Side-chain changes in a minibinder against an N-acetyltransferase domain-containing protein

The target is an N-acetyltransferase domain-containing protein, or possibly one domain of it: MTEIRTPRLLLRRWTDDDLVPMADINADPEVMRWIGDGSVRDLEQTAEDIENWEEEWDEEGFGLFAVELLASGELIGFAGLSVPEFQPAGVPDVQISWRLGRPFWGQGYASEAAHATLEFALQDRGLDGVISITHLSNTASENISRKLGMDLASEVRHPVHKTPQHIHTIDLTEYEG

The starting minibinder is: MSEADRERILRTRARKLARSLRDAGLNPLDRDFFKEMARIFFSGPFSEEDLEEMVRIVEEESR

A model of the two together, with the target as the first chain:
Amino acid sequence: MTEIRTPRLLLRRWTDDDLVPMADINADPEVMRWIGDGSVRDLEQTAEDIENWEEEWDEEGFGLFAVELLASGELIGFAGLSVPEFQPAGVPDVQISWRLGRPFWGQGYASEAAHATLEFALQDRGLDGVISITHLSNTASENISRKLGMDLASEVRHPVHKTPQHIHTIDLTEYEG
Amino acid sequence: MSEADRERILRTRARKLARSLRDAGLNPLDRDFFKEMARIFFSGPFSEEDLEEMVRIVEEESR
């Protein structure tokens, strides 16, 4: 199974033991504030999420990694690639995304996981580019996109939630991982 | 594009769309509504054959 090791993190496939800690992350309104309609997700919804994320690994050969902290063995969230749930014209068709539990913010973990994900996208999957779709008020997530070298390409509205979204892009053929 | 690649792409998009609609309290089994949403959510033009395949996938997976 595909794994990536960084100085502090293990990016790995999902296991049954990840359900409860991931559900705890999804239950935090500050974590979920800018995602979807802003509502939190319960245990059953998180179980379905993990099942769907692993299904995408099986179908696409890429997906969202469970992110484990090497020092403690704790699951701290996810980072990885996905087929976007909606896609504006003229941008790449693979999205990079991340979501970490609130105790793990402000320590560079999201940037570390996202850099490793971009290297995986280019070197292991041969992708020429990826996008990030974020609520325009999610400045923490946009700061990470800028640190990754992504550029703002457009502003759109989510087709169901009507929330304002920024699309950032990166050309991976120029990425120096 | 191979027929297998086309089917995989349609399946992934159909699954994603159906989940997004369900999460929003909408009915992905309404065939005309689902087809309309597929055109809105994804940027490419879809043939009617593509849309029928996506509908079929969602219907089969709902059983």
């Amino acid at each position: 199974m595909t794994e990536i090791r960084t100085p502090r993190l293990l990016l790995r496939r999902w296991t049954d033991d990840d359900l409860v800690p991931m559900a705890d992350i999804n239950a935090d309104p500050e974590v979920m504030r800018w995602i979807g309609d802003g509502s939190v997700r319960d245990l059953e919804q998180t179980a379905e999420d993990i099942e769907n994320w692993e299904e995408e690994w099986d179908e696409e050969g890429f997906g969202l990694f469970a992110v484990e902290l090497l020092a403690s063995g704790e699951l701290i969230g996810f980072a990885g690639l996905s087929v976007p749930e909606f896609q504006p014209a003229g941008v790449p068709d693979v999205q990079i995304s991340w979501r970490l539990g609130r105790p793990f913010w402000g320590q560079g973990y999201a940037s570390e996981a996202a850099h490793a994900t971009l290297e995986f996208a280019l070197q292991d999957r041969g992708l020429d580019g990826v996008i990030s779709i974020t609520h325009l008020s999610n400045t923490a997530s946009e700061n990470i996109s800028r640190k990754l070298g992504m550029d703002l390409a457009s502003e759109v509205r989510h087709p169901v939630h009507k929330t304002p979204q920024h699309i950032h892009t990166i050309d991976l053929t120029e990425y120096e991982g | 594009m191979s027929e297998a690649d086309r089917e995989r792409i349609l399946r992934t998009r159909a699954r994603k769309l159906a989940r997004s609609l369900r999460d929003a309290g909408l009915n992905p089994l309404d065939r005309d509504f689902f087809k309309e949403m597929a055109r809105i959510f994804f940027s490419g033009p879809f043939s009617e054959e593509d849309l029928e395949e996506m509908v079929r996938i969602v219907e089969e997976e709902s059983r």

Every structure and every effect on binding described here is a computer prediction, not a measurement.

1. The first trial is S20→V, in binder helix 1, where the serine only grazes target E85. Predicted binding is about the same, so the starting design stays. The valine rests against target E85 and V160, and binder I40 and F41 pick up contacts with target P159 and H158, respectively. Binder R19, however, loses its salt bridge to target E55, which may cancel the benefit of the extra packing.

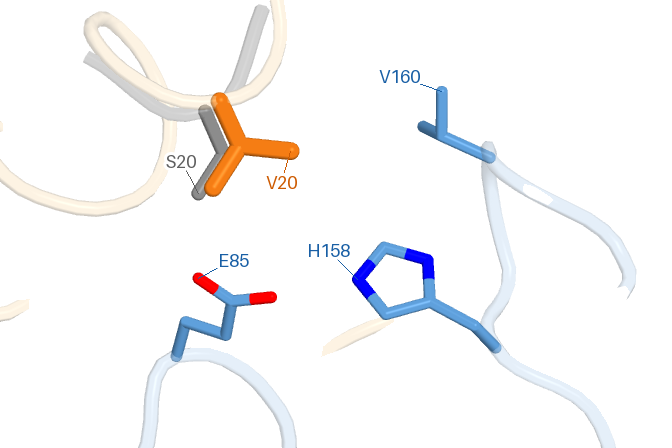
S20→V with target E85, H158 and V160, showing the old side chain in gray, the new one in orange and target residues in blue. Dashes in these pictures mark polar contacts in a single prediction; the description keeps to bonds found in a majority of the models.

2. D5→E lengthens an acidic side chain early in helix 1 that has no lasting contact with the target. The result is neither a predicted gain nor a loss, and the change is dropped. The glutamate makes no steady contact either, so keeping the same charge away from the interface probably matters little.

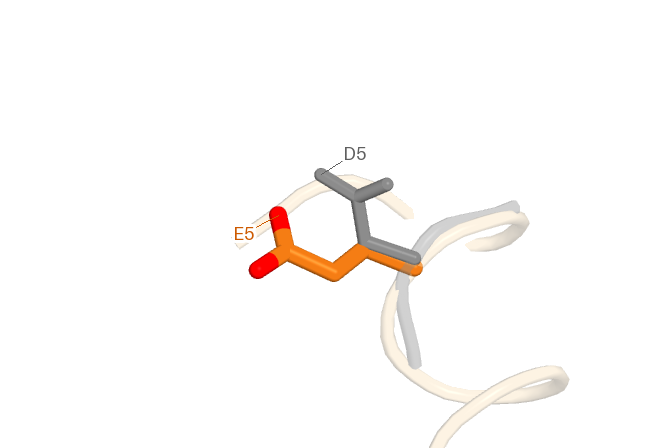
D5→E, with no target residue near enough to be drawn.

3. R19→A removes a helix 1 arginine that lies against target N52, hydrogen bonds to it and forms a salt bridge with target E55. The variant is a poorer predicted binder than the start. Alanine has no steady contact with the target, and binder R15, one turn away, stops packing against target E55. The arginine seems to supply polar contacts of its own while helping to seat its neighbor.

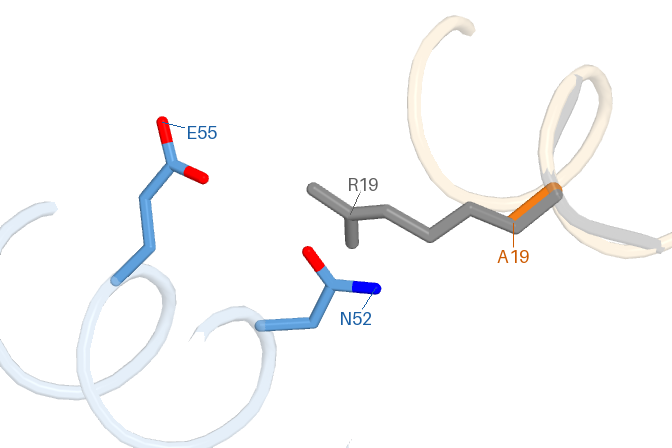
R19→A beside target N52 and E55.

4. R19→K puts a different positive side chain in place of the same arginine, the partner of target N52 and E55. By the model, this design is less likely to bind. The lysine pairs with target D49 instead, close to the like charge of target R41, and binder R15 again loses its packing on target E55. Charge alone appears insufficient here, perhaps because lysine's amine cannot reproduce the spread of hydrogen bonds offered by arginine's broad guanidinium group.

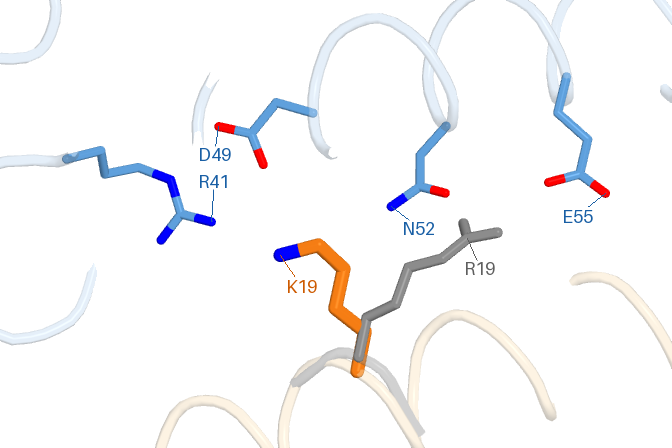
R19→K among target R41, D49, N52 and E55.

5. In R15→K, the helix 1 arginine being replaced packs against target E55 and forms salt bridges with target E55 and E59. This is a predicted loss. Lysine keeps the salt bridges but not the packing, and binder R11 loses its bridge to target E59, although binder L26 now reaches target V160. Arginine's flat end group may fit this acidic helix in a way that also keeps the neighboring charge pair in place.

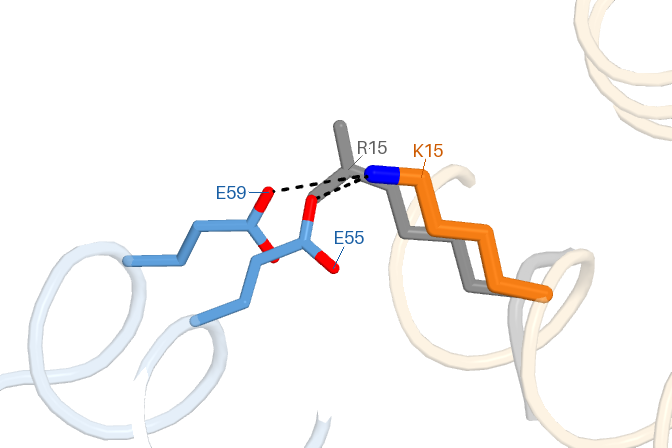
R15→K facing target E55 and E59.

6. This trial combines K16→A in helix 1 with F42→L in helix 2. Binder K16 forms a salt bridge with target E56, lies against target V83 and hydrogen bonds to its backbone, while binder F42 leans on target E85. The pair brings a large predicted loss. The model cannot place the binder reliably, so there are no new contacts to interpret. Losing the lysine's polar anchoring is a plausible cause, as is losing the aromatic ring, but the trial cannot separate them.

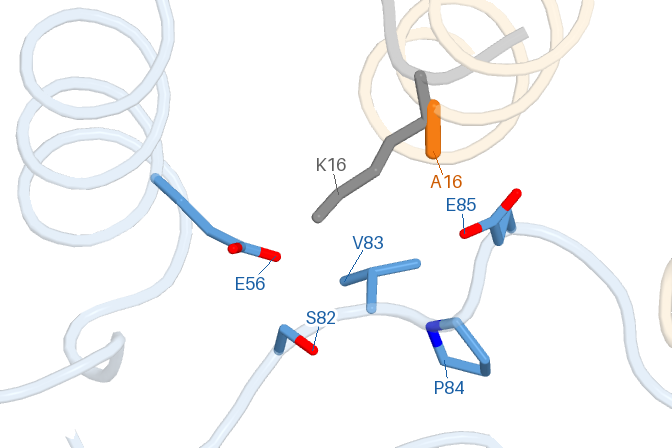
K16→A with target E56, S82, V83, P84 and E85.

7. R15→Y puts an aromatic ring where the arginine engages target E55 and E59. The design is a far poorer predicted binder than the start. Tyrosine finds no stable partner on the target. Unlike lysine, it gives up the positive charge, which probably explains why it costs more opposite these glutamates.

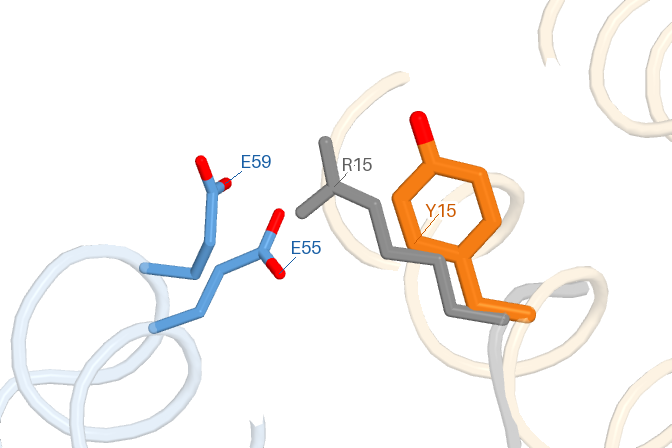
R15→Y opposite target E55 and E59.

8. S20→V returns, now together with D23→E, both in helix 1. The serine only brushes target E85, and the aspartate forms a salt bridge with target R41. This combination is a better predicted binder and becomes the best design so far. Binder V20 packs against target E85 and V160, and binder E23 keeps the bridge to target R41 despite nearing the like charge of target D49. Binder R13 trades its hydrogen bond to target Q87 for packing on target V83 and a salt bridge with target D93. As in trial 1, binder I40 meets target P159 and binder R19 loses its bridge to target E55. Since the valine alone makes no clear difference, the longer acid appears to tip the balance, at least alongside it, perhaps by letting the helix settle differently while still reaching target R41.

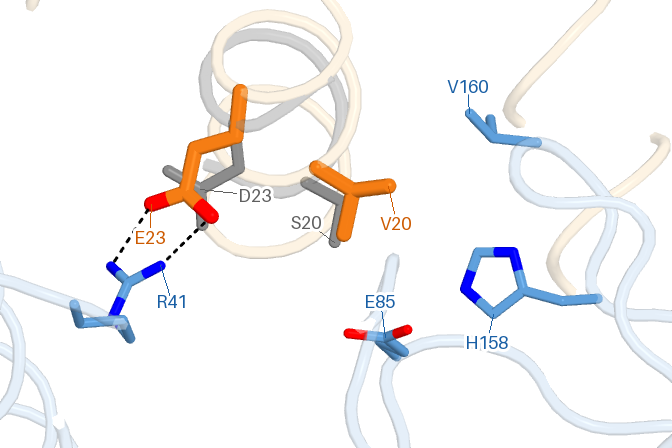
S20→V and D23→E with target R41, E85, H158 and V160.

9. R8→I, made on this new background, replaces a helix 1 arginine that both packs and forms a salt bridge with target E60. The model makes the variant less likely to bind. Isoleucine sits against target E59 instead, and that glutamate also gains a hydrogen bond from binder T12 and a salt bridge from binder R15. These additions apparently do not make up for the missing charge pair with target E60.

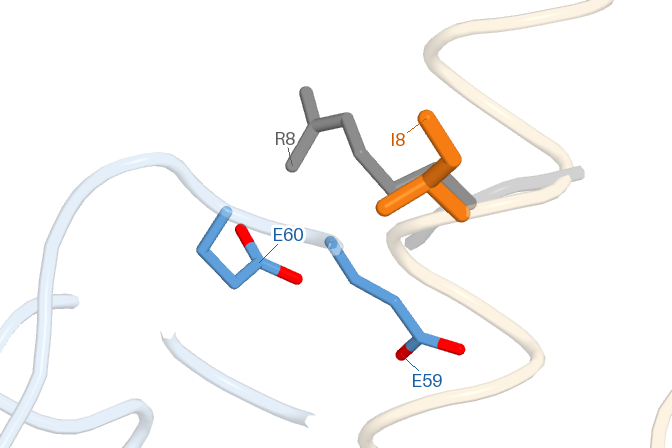
R8→I next to target E59 and E60.

10. R19→K and L21→K are made together in helix 1. In the best design so far, binder R19 packs and hydrogen bonds with target N52, while binder L21 just skims target V160. A large predicted loss follows. Binder K19 again pairs with target D49 near the positive target R41, and binder K21 holds no steady contact. Among other shifts, binder R11, F41 and S43 lose contacts with target E59, H158 and Q87, respectively. Trial 4 suggests that R19→K contributes, but the background differs and L21→K is not tested alone, so their shares are unknown.

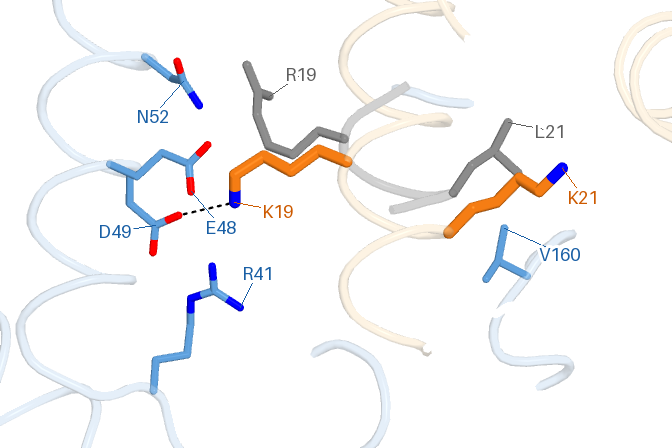
R19→K and L21→K with target R41, E48, D49, N52 and V160.

11. R8→V puts a small branched side chain in place of the arginine paired with target E60. It gives a poorer predicted binder than the best design so far. Like isoleucine, valine packs against target E59, and binder R15 gains a salt bridge to that residue. The similar result with a smaller hydrophobic group suggests that what is missing is arginine's charge and reach.

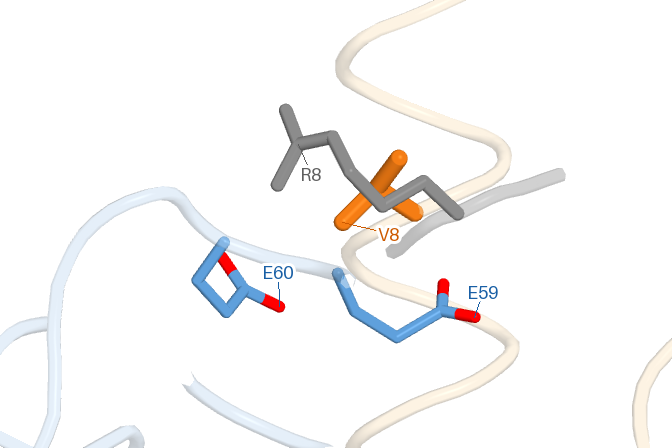
R8→V near target E59 and E60.

12. V20→N swaps the valine lying against target E85 and V160 for a polar residue of similar size. By the model, the design is about as likely to bind as before, and valine stays. Asparagine hydrogen bonds to target E85, binder R8, T12 and R15 add contacts with target E59 or E60, and binder F41 leaves target H158. Polar contact seems able to stand in for hydrophobic packing at this position.

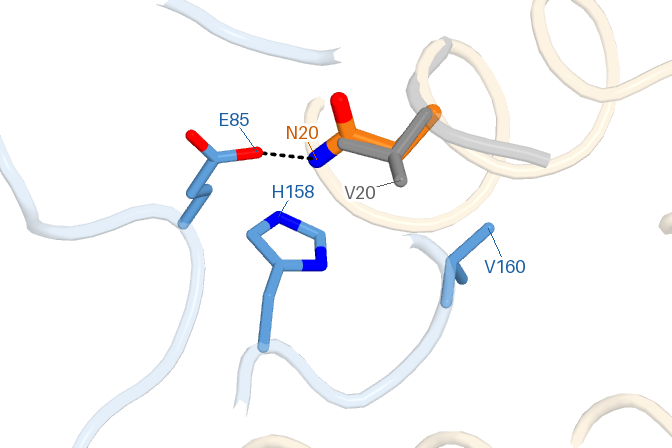
V20→N with target E85, H158 and V160.

13. R8→P introduces proline into helix 1, at the arginine that bridges to target E60. The outcome is a predicted loss. Proline makes only glancing contact with target E59 and E60. Farther along the helix, binder R13 lets go of target V83 and D93, and binder K16 no longer packs against target V83. Proline may disturb the helix, but the lost salt bridge is the simplest explanation shared by all the replacements at this site.

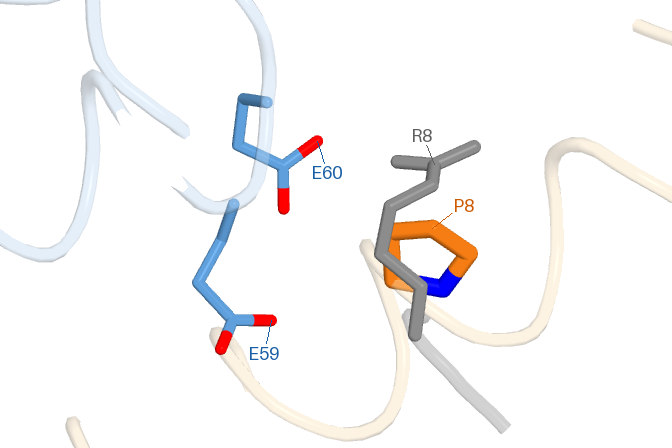
R8→P beside target E59 and E60.

14. V55→F enlarges a residue in binder helix 3 that has no steady contact with the target. The design is more likely to bind, by the model, and the change is carried forward. Phenylalanine also stays off the target, and the only new contact is between L26, in a binder loop, and target V160. The ring might adjust the binder's own packing, but the contacts do not establish a cause.

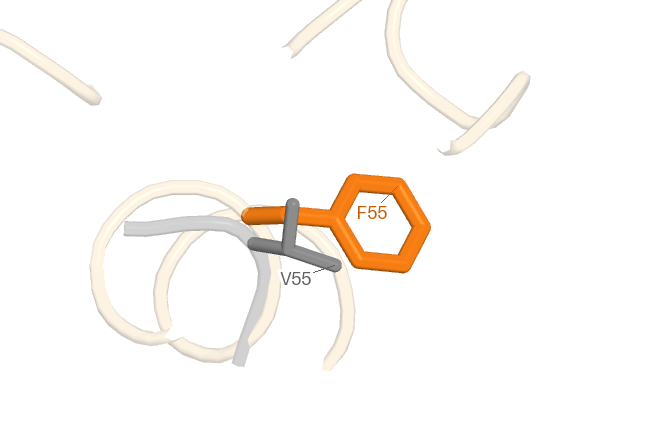
V55→F, with no target residue within drawing range.

15. R15→K and V20→K place lysines in helix 1, where the arginine packs and forms a salt bridge with target E55 and the valine touches target E85 and V160. Against the best design so far, this is a predicted loss. Binder K15 bridges to target E55 and E59, while binder K20 packs against target E85 and H158, pairs with that glutamate and hydrogen bonds to target H161. Meanwhile binder R11, L26 and F41 lose contacts with target E59, V160 and H158, respectively. R15→K alone is unfavorable in trial 5 and may be responsible here too, which leaves the effect of V20→K open.

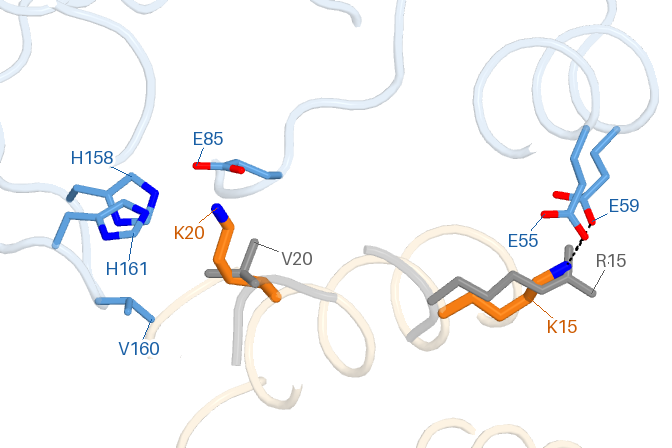
R15→K and V20→K with target E55, E59, E85, H158, V160 and H161.

16. R15→P places proline in the middle of helix 1, replacing the arginine held against target E55. The variant is much less likely to bind, by the model. Proline has no lasting target contact, and binder R11 loses its salt bridge to target E59. As with tyrosine, removing the charge is probably costly, and proline may add strain because it cannot donate a helical backbone hydrogen bond.

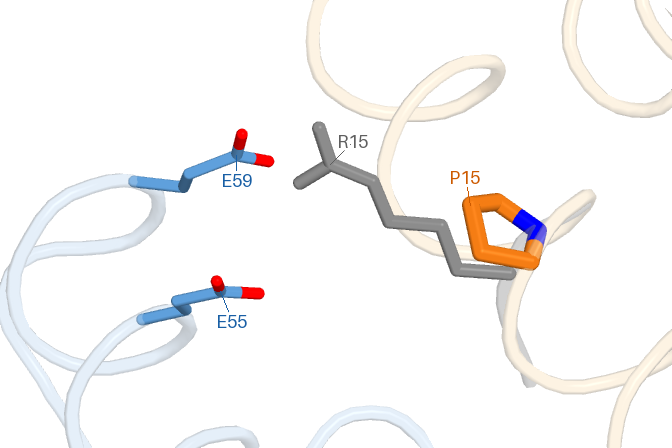
R15→P across from target E55 and E59.

17. P45→Q changes a proline in the binder loop after helix 2, with no steady target contact. This is a predicted gain, and the variant becomes the best design so far. Glutamine only grazes target Q87, and binder F42 loses a contact with target F86, so the contacts explain little. A more flexible loop might let nearby binder residues settle against the target more easily.

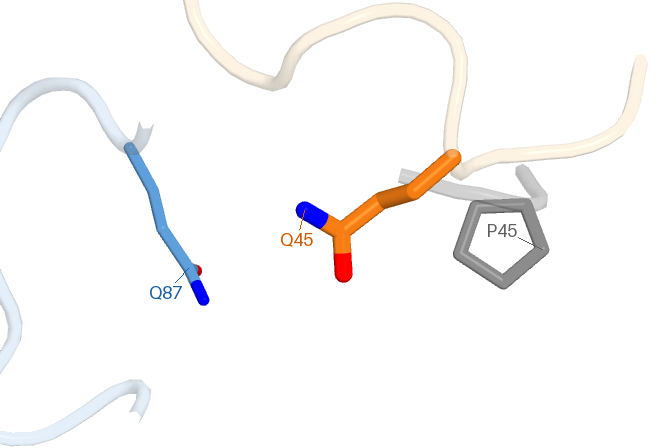
P45→Q near target Q87.

18. F41→M replaces a helix 2 ring that packs against target F86, H158, P159 and V160, at a position whose backbone hydrogen bonds to that of target Q87. Predicted binding is essentially unchanged, so phenylalanine is retained. Methionine keeps all of these contacts except target H158, while binder L26 slips off target V160. A long, flexible hydrophobic side chain seems to fill this site about as well as the ring.

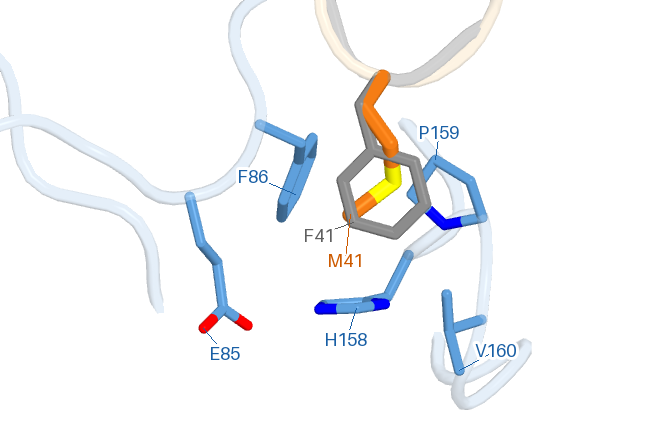
F41→M with target E85, F86, H158, P159 and V160.

The best design overall carries S20→V, D23→E, P45→Q and V55→F. It is a far better predicted binder than the start, with a confidently modelled interface. Its sequence is: MSEADRERILRTRARKLARVLREAGLNPLDRDFFKEMARIFFSGQFSEEDLEEMFRIVEEESR

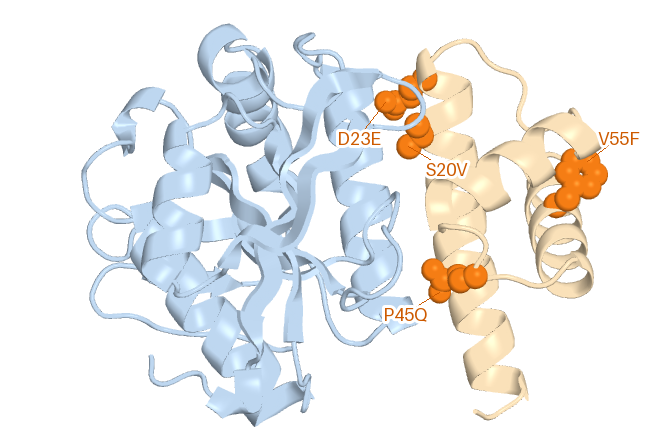
The whole final complex, with the target in pale blue, the binder in pale orange and the side chains that differ from the start as orange spheres.

The predictions favor a binder helix that presents long, positive side chains to the target's acidic helix. Binder R8, R11, R15 and K16 pair with target E60, E59, E55 and E56, respectively, and binder R19 engages target N52 and E55. Arginine is preferred over every replacement tried at binder positions 8, 15 and 19, including lysine at 15 and 19. Binder T12, R13 and K16 also gather around target V83, with binder R13 reaching target D93, though their individual contributions are untested. Opposite target R41, glutamate is favored over aspartate at binder position 23, at least with valine at 20, where asparagine then does about as well.

The other part of the modelled interface relies on packing and backbone hydrogen bonds around target residues 85 to 89 and 158 to 160. It suits a large hydrophobic residue at binder position 41, either phenylalanine or methionine, supported by binder L26, I40, F42 and S43. Binder Q45 and F55 are also favored, probably for indirect reasons. The predictions argue against uncharged residues at binder positions 8, 15 and 19, especially tyrosine or proline at 15, against treating lysine as equivalent to arginine, and against replacing binder K16 and F42 together with alanine and leucine.